The surface that this nanobody covered on its target, a MoaD/ThiS family protein from a Candidatus Bathyarchaeota archaeon, combined an exposed strand, a neighbouring helix and the hydrophobic side chains between them. All structures and binding effects described here were inferred by computation, and none was observed experimentally.

Target: MRVKVRMLGVLKKILGKDELFFDLDVSGELRLRNIIERILAEDVSLKDILLDPDLKDPRPNTIVLINGKEIGLLGGLDAIVRDGDEIILIPVVHGG

Starting nanobody: QVQLVQSGGGLVQAGGSLRLSCAASVRIESNYIIGWYRQAPGKQRELVADIDNLGLKIYADSGKGRFTISRDNAKNTVYLQMNRLKPEDTAVYYCHAKDMEDHSLDAWGQGTQVTVSS

The predicted pose of the binder on its target:
């Protein structure tokens, strides 16, 4: 299973990358939360940018799309990620 | 405290292959992310690839399709197979381990030079 993640705005700046590729050799269910947890593990400074600190969920601070659809339509953090999916992370810009 | 011992690396002509090894002092099937970063002269250290305890791998774009990360739990070792090497891959490669539950608990290997001649 292969999945591409694109990071925009401040997320791209902090990670120094605009794309990451996730690969899982064994059969299994990959959920969006697994992807988010691995991205946060790459750089701890992303936690307060990517997630709402109270909800522990990206949606208040980050628009998350799977193949162009917002994850609220797909089960949020429990959304199933499939082979060939593209995930886009778009941080919300607060008028500042 | 995690300790990482690297082996592999060296000088190779463009198009060649190298295999990097990273032996860990902790069981690699526990709750750790282990992988490689690289740093070329004048550049920041950047992720190359890593693998977690569930076998979920991340590859940066620069080595995608040419580099493969794997692990051997019996040898407590993570490998980076680098194929079709390019001069742009020349860098010091560092093994890195990070605890999934406490991201402040991390360790770096000693580094190994990879040099790809044209």
């Amino acid at each position: 299973m292969r999945v591409k993640v694109r990071m925009l705005g401040v997320l791209k700046k902090i990670l120094g990358k605009d794309e990451l590729f996730f690969d899982l050799d064994v059969s299994g269910e990959l959920r969006l939360r697994n992807i988010i947890e691995r991205i946060l593990a790459e750089d701890v400074s992303l936690k307060d940018i990517l997630l709402d600190p109270d909800l522990k969920d990206p949606r208040p601070n980050t628009i998350v799309l799977i193949n162009g659809k917002e994850i609220g339509l797909l089960g949020g953090l429990d959304a199933i990620v499939r082979d060939g999916d593209e995930i886009i992370l778009i941080p919300v810009v607060h008028g500042g | 405290q995690v300790q990482l011992v690297q082996s592999g690396g060296g000088l190779v002509q463009a198009g060649g292959s190298l295999r990097l090894s990273c032996a860990a002092s902790v069981r690699i099937e526990s709750n750790y992310i282990i992988g490689w970063y690289r740093q070329a002269p004048g550049k920041q250290r950047e992720l190359v690839a890593d693998i977690d305890n569930l076998g979920l791998k991340i590859y940066a774009d620069s080595g995608k399709g040419r580099f493969t990360i794997s692990r051997d739990n019996a040898k407590n070792t993570v490998y980076l197979q680098m194929n079709r090497l390019k001069p742009e891959d020349t860098a010091v490669y560092y093994c890195h381990a990070k605890d999934m539950e406490d991201h402040s608990l991390d360790a770096w290997g000693q580094g190994t030079q990879v040099t790809v001649s044209s």

Numbering is sequential along each chain, not by an antibody scheme. The binder's CDR2 ran beside the target strand at Phe21 and Asp23, while residues from all three CDRs met the target helix around Arg38 and Ala41. Each step modified the reference, meaning the best design so far, beginning with this one.

## Step 1: Position 56

Under the Leu56Val variant, predicted interaction with the target was strongly disfavoured. This CDR2 leucine had rested against target Phe22 and Leu30, with a backbone hydrogen bond to Arg38. The variant could not be placed reliably, perhaps because valine's shorter reach went uncompensated in this loop.

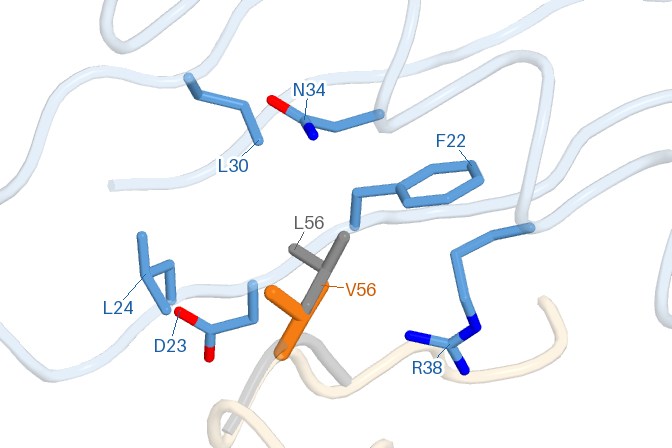
Leu56Val overlaid on the reference pose near target Phe22, Leu30 and Arg38, with the old side chain gray, the new one orange and target residues blue. Throughout, dashed lines are the polar contacts of just the one model drawn; only those that persist from model to model count as bonds in the text.

## Step 2: CDR2 and CDR3

For Asp52Glu, Leu56His, Tyr59Asp and Lys98Arg together, the computed verdict was very unfavourable. No dependable complex emerged. The substitutions involved Asp52's salt bridge to target Arg38, Leu56's hydrophobic contacts, Tyr59's strand pairing and Lys98's hydrogen bond to target Ala41, so none could be singled out.

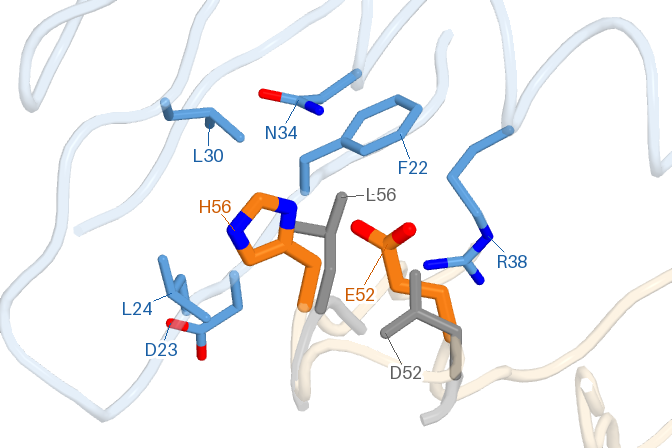
Leu56His and Asp52Glu overlaid on the reference pose near target Phe22, Leu30 and Arg38.

## Step 3: Position 50

Relative to the reference, Asp50Phe made a far poorer predicted binder. This CDR2 aspartate had formed a salt bridge with target Arg38, despite lying near the like-charged Glu42. With phenylalanine the binding mode became uncertain, suggesting that a bulky, uncharged ring suited this charged spot badly.

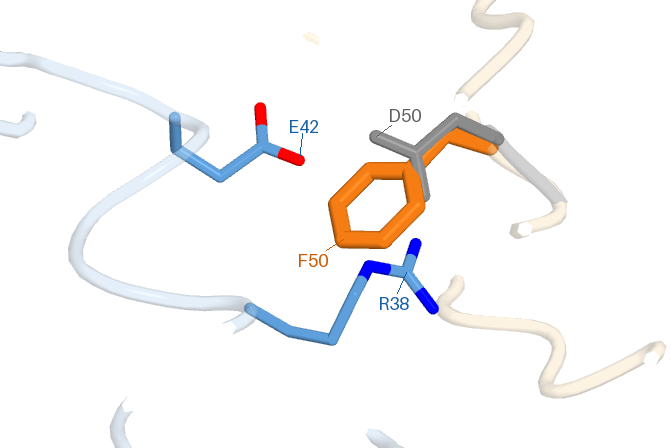
Asp50Phe overlaid on the reference pose beside target Arg38 and Glu42.

## Step 4: Position 56

Once Leu56Pro was made, the modelled interaction was severely undermined. No credible arrangement remained. Proline restricts the backbone and lacks an amide hydrogen, so it may have distorted CDR2 while also giving up leucine's reach to target Phe22 and Leu30.

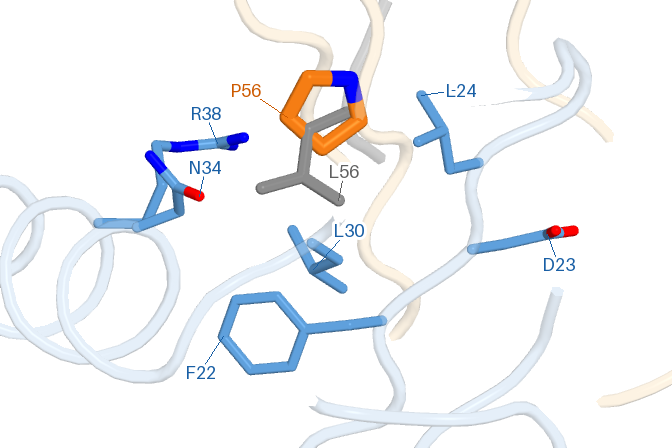
Leu56Pro overlaid on the reference pose near target Phe22, Leu30 and Arg38.

## Step 5: CDR1 and CDR2

With Ile33Val, Asp52Trp, Leu54Gln and Leu56Phe, the predicted complex was much looser. Ile33 in CDR1, Asp52 and Leu56 had all touched target Arg38, whereas Leu54 was peripheral. New aromatic rings and the loss of an acid might explain why the variant found no settled position.

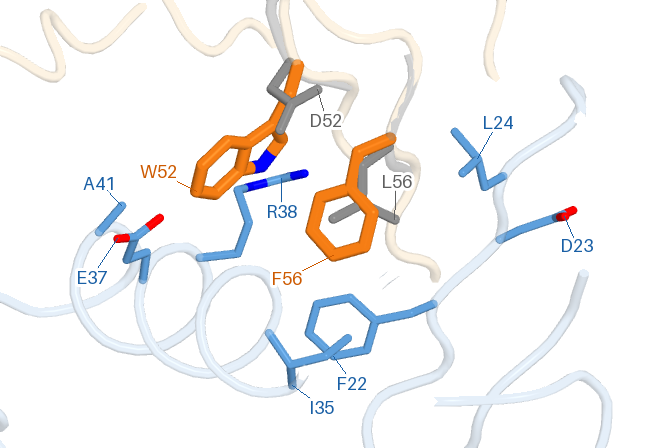
Leu56Phe and Asp52Trp overlaid on the reference pose near target Phe22 and Arg38.

## Step 6: Positions 54 and 100

Leu54Ile with Met100Glu was a predicted upgrade to binding, and became the reference. Position 54 still only grazed target Leu24, which Leu56 now contacted. In CDR3, Glu100 only brushed target Arg38, where methionine had rested against it. An acid near that arginine may have helped, but no salt bridge appeared and neither substitution was tested alone.

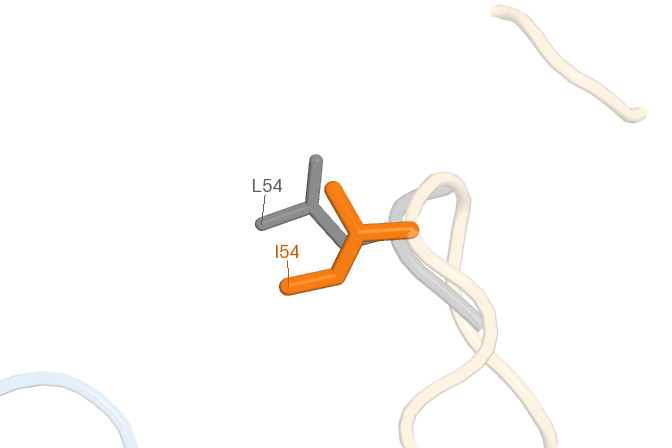
Leu54Ile, with no target residue close enough to be drawn.

## Step 7: The CDR2 strand

Under Gly55Arg, Leu56Arg, Lys57Val and Tyr59Gln, predicted binding was heavily disfavoured. The variant had no trustworthy placement. It put a charge where Leu56 had met hydrophobic target side chains and removed the lysine that paired with target Asp25, both plausible costs.

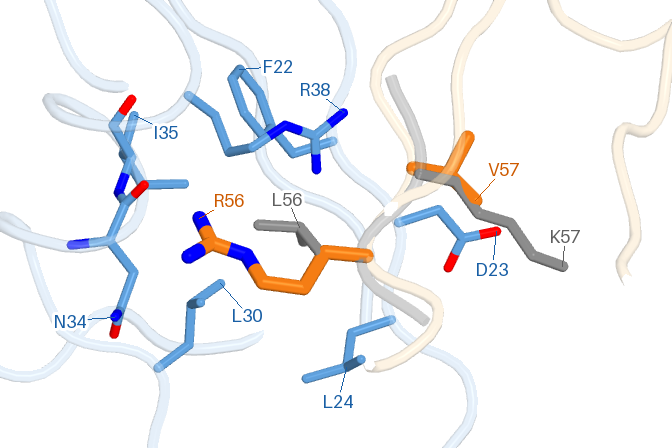
Leu56Arg and Lys57Val overlaid on the reference pose near target Phe22, Asp23 and Leu24.

## Step 8: Position 58

Looking at Ile58Tyr, the computed verdict was strongly unfavourable. This CDR2 isoleucine had nestled among target Leu20, Phe22 and Arg38. Tyrosine left the complex poorly defined, probably because its broad, rigid ring did not fit between strand and helix.

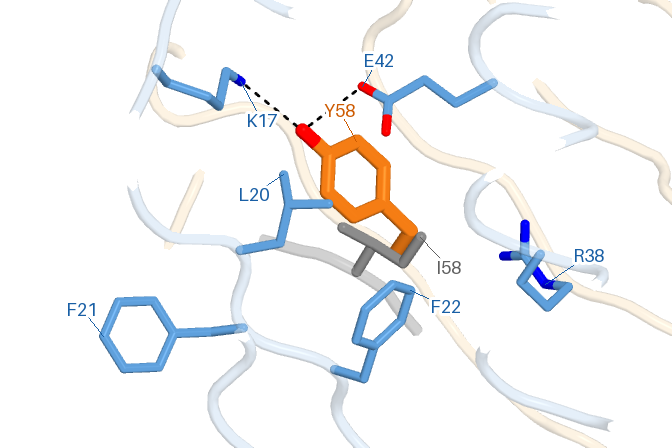
Ile58Tyr beside target Leu20, Phe22, Arg38 and Glu42.

## Step 9: Along CDR2

Ile51Tyr, Gly55Ser, Leu56Asn and Lys57Arg together made a much poorer predicted binder. Ile51 and Gly55 had touched the target only lightly, and arginine preserved Lys57's charge. Polar asparagine facing target Phe22, Leu24 and Leu30 was one suspect, but without a reliable structure the cause stayed open.

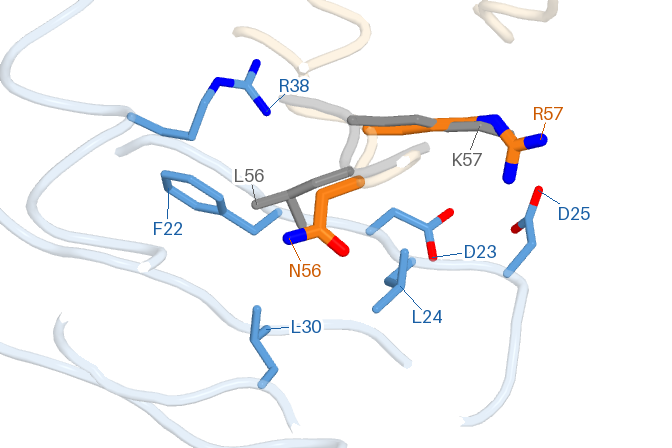
Leu56Asn and Lys57Arg overlaid on the reference pose near target Phe22, Asp23 and Asp25.

## Step 10: Positions 59 and 103

Once Tyr59Ala and His103Phe were made, the modelled interaction was greatly weakened. Tyr59 had shared a backbone hydrogen bond with target Phe21, and His103 in CDR3 had leaned on target Ala41. Alanine could in principle keep that bond, so the contacts did not readily explain the loss of a defined complex.

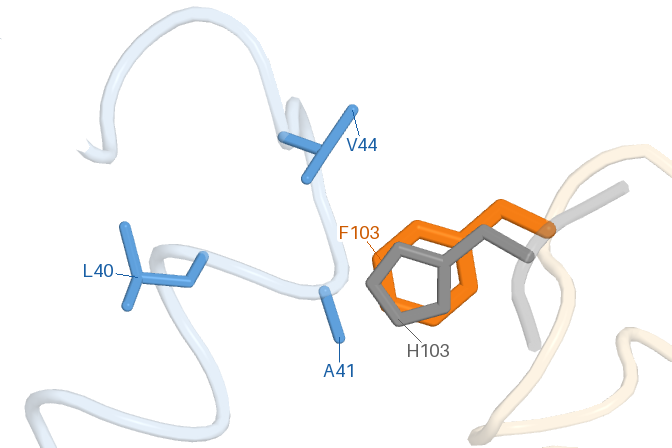
His103Phe near target Leu40, Ala41 and Val44.

## Step 11: Position 58

The complex bearing Ile58Met was predicted to be much tighter, and this design became the reference. Methionine kept the contacts with target Leu20, Phe22 and Arg38 and also reached Glu42, while the binder's Asp50 gained a backbone hydrogen bond to Arg38. A flexible, unbranched side chain probably followed this groove better than isoleucine or tyrosine.

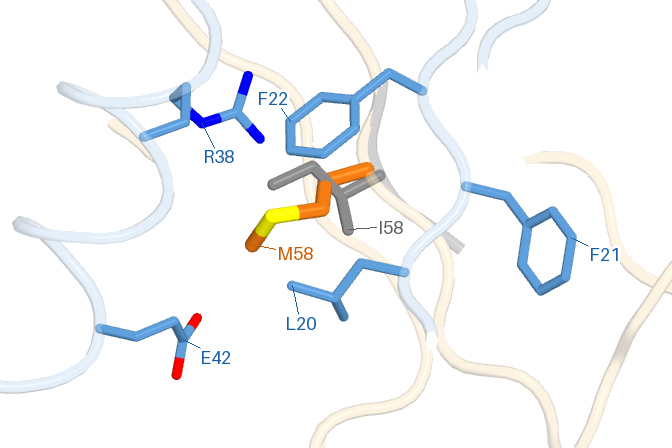
Ile58Met among target Leu20, Phe22, Arg38 and Glu42.

## Step 12: Positions 56 and 59

Leu56Arg with Tyr59Phe was a large predicted downgrade. Leu56 had by now been touching target Phe22, Leu24, Leu30 and Asn34, and the variant yielded no convincing fit. A positive charge in that mostly hydrophobic patch, near target Arg38, seemed a likelier cause than removing Tyr59's hydroxyl.

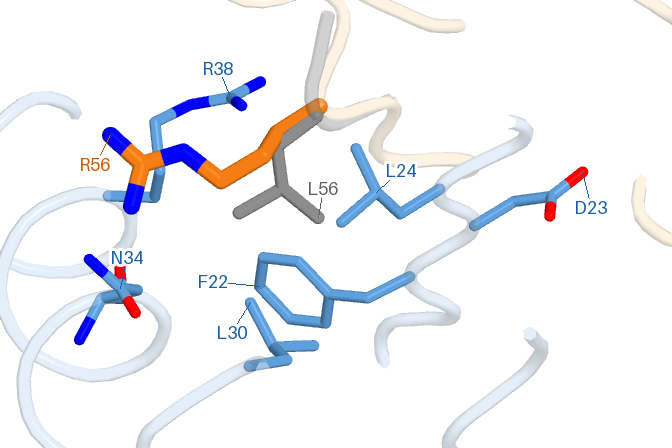
Leu56Arg overlaid on the reference pose near target Phe22, Leu24, Leu30 and Arg38.

## Step 13: CDR1 and CDR2

Under Ile28Leu, Glu29Pro, Lys57Arg and Met58Ile, predicted interaction was disfavoured. The CDR1 positions made no lasting target contact before or after, and Arg57 reproduced lysine's contacts. Returning to Ile58 reversed the gains of step 11, as the contact with target Glu42 and Asp50's backbone bond both disappeared, making it the likeliest cause.

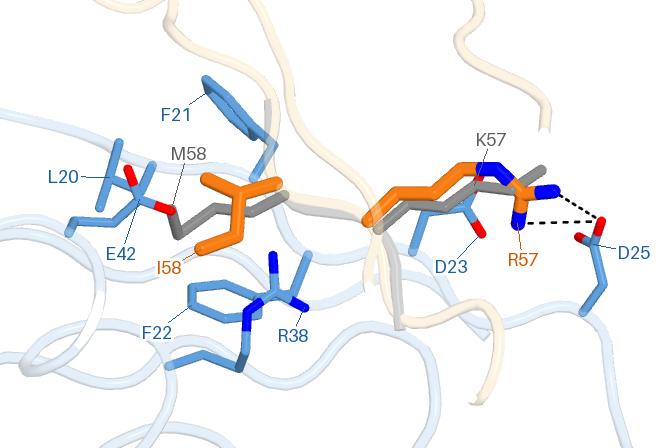
Met58Ile and Lys57Arg near target Phe22, Asp23, Asp25 and Glu42.

## Step 14: Around the target's Arg38

For Ile33Gln, Asp50Glu, Asp52Thr and Leu56Val, the computed verdict was very unfavourable. Every replaced residue had contacted target Arg38, the aspartates through salt bridges. Reshaping so much of that arginine's surroundings may be why no clear binding mode survived.

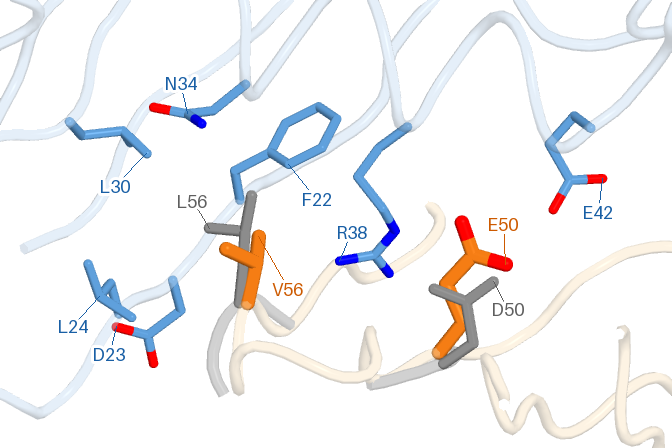
Leu56Val and Asp50Glu overlaid on the reference pose near target Phe22, Arg38 and Glu42.

## Step 15: Positions 51 and 98

Relative to the reference, Ile51Gln with Lys98Asn made a poorer predicted binder. Position 51 still just skimmed target Arg38. The shorter Asn98 lost lysine's hydrogen bond to the backbone of target Ala41, and Met58 no longer reached target Glu42, suggesting a weaker hold on the helix.

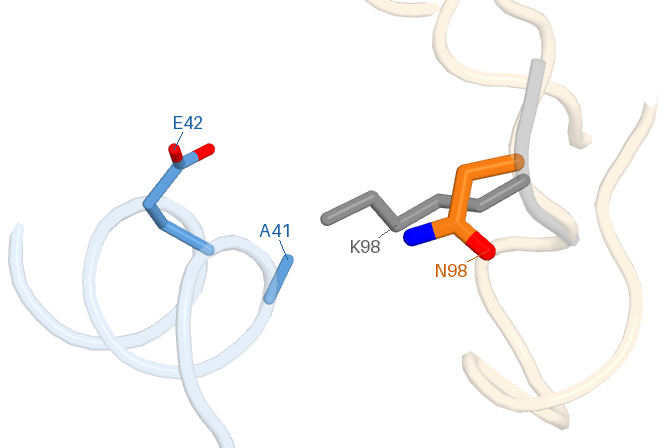
Lys98Asn beside target Ala41 and Glu42.

## Step 16: Along CDR2

Once Asp52Asn, Leu56Val, Lys57Arg and Tyr59Phe were made, the predicted interaction was strengthened, giving a new reference. Asn52 gave up the salt bridge to target Arg38, and Val56 left the hydrophobic patch to rest against that arginine. Arg57 moved its salt bridge from target Asp25 to Asp23 and hydrogen-bonded to the backbone of Leu24. Phe59 kept its backbone pairing and lay against target Phe21 and Arg2.

Elsewhere, the binder's Ile51 and Gly55 engaged target Asp25, and Phe67 reached target Arg2. Framework links from Tyr37 to target Glu42 and from Glu46 to target Lys17 vanished, as did Asp50's backbone bond. The binder apparently shifted toward the strand, which may explain why Val56 was tolerated here, unlike in step 1. The gain belonged to the combination.

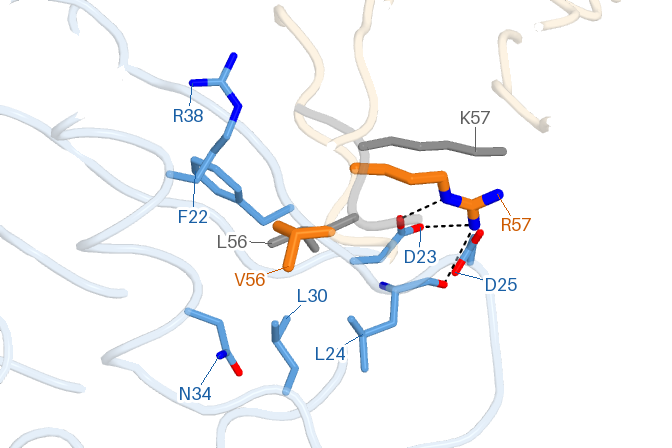
Lys57Arg and Leu56Val near target Asp23, Leu24, Asp25 and Arg38.

## Step 17: Positions 51 and 55

With Ile51Val and Gly55Leu, the modelled complex was far looser. Both positions had engaged target Asp25, Gly55 through a hydrogen bond between backbones. The variant could not be positioned with any certainty, possibly because the turn needed glycine's flexibility or the shorter valine offered less support.

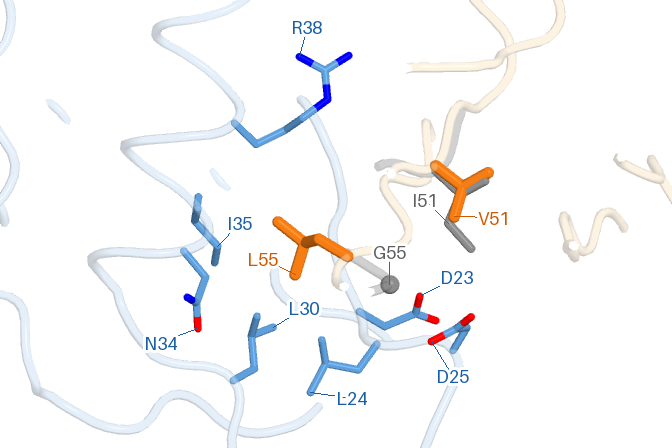
Gly55Leu and Ile51Val overlaid on the reference pose near target Leu24 and Asp25.

## The resulting design

The best design overall came from step 16, with much better predicted binding than the start and a confidently modelled interface. It carried Asp52Asn, Leu54Ile, Leu56Val, Lys57Arg, Ile58Met, Tyr59Phe and Met100Glu.

Final nanobody: QVQLVQSGGGLVQAGGSLRLSCAASVRIESNYIIGWYRQAPGKQRELVADINNIGVRMFADSGKGRFTISRDNAKNTVYLQMNRLKPEDTAVYYCHAKDEEDHSLDAWGQGTQVTVSS

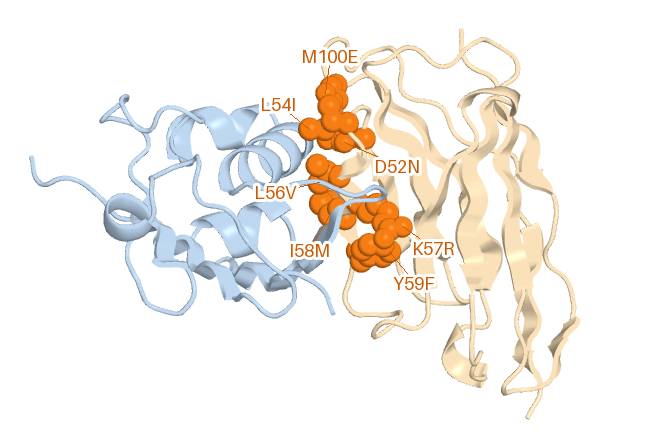
The whole final complex, with the target pale blue, the binder pale orange and side chains that differ from the start as orange spheres.

## What this target wants

The predictions favoured a CDR2 that paired with the target strand, joining binder positions 55, 57 and 59 to the backbones of target Asp25, Asp23 and Phe21. The preferred side chains there were glycine at 55, a positive residue at 57 and an aromatic ring at 59, although these were only varied in combinations. The clearest single gain was flexible, hydrophobic Met58 between target Leu20, Phe22 and Arg38.

On the helix, the predictions favoured Asp50 opposite target Arg38, flanked by Ile33 and an aliphatic residue at 56, and a long, positive Lys98 reaching target Ala41 and Glu42. The acid at 52 was dispensable in the final combination, where the binder's Arg71 also paired with target Asp25.

The predictions argued against aromatic rings at 50 and 58 and proline at 56. Polar, charged or aromatic residues at 56 appeared only in combinations that fared badly. Even valine there depended on its neighbours, so substitutions in this loop were best judged together.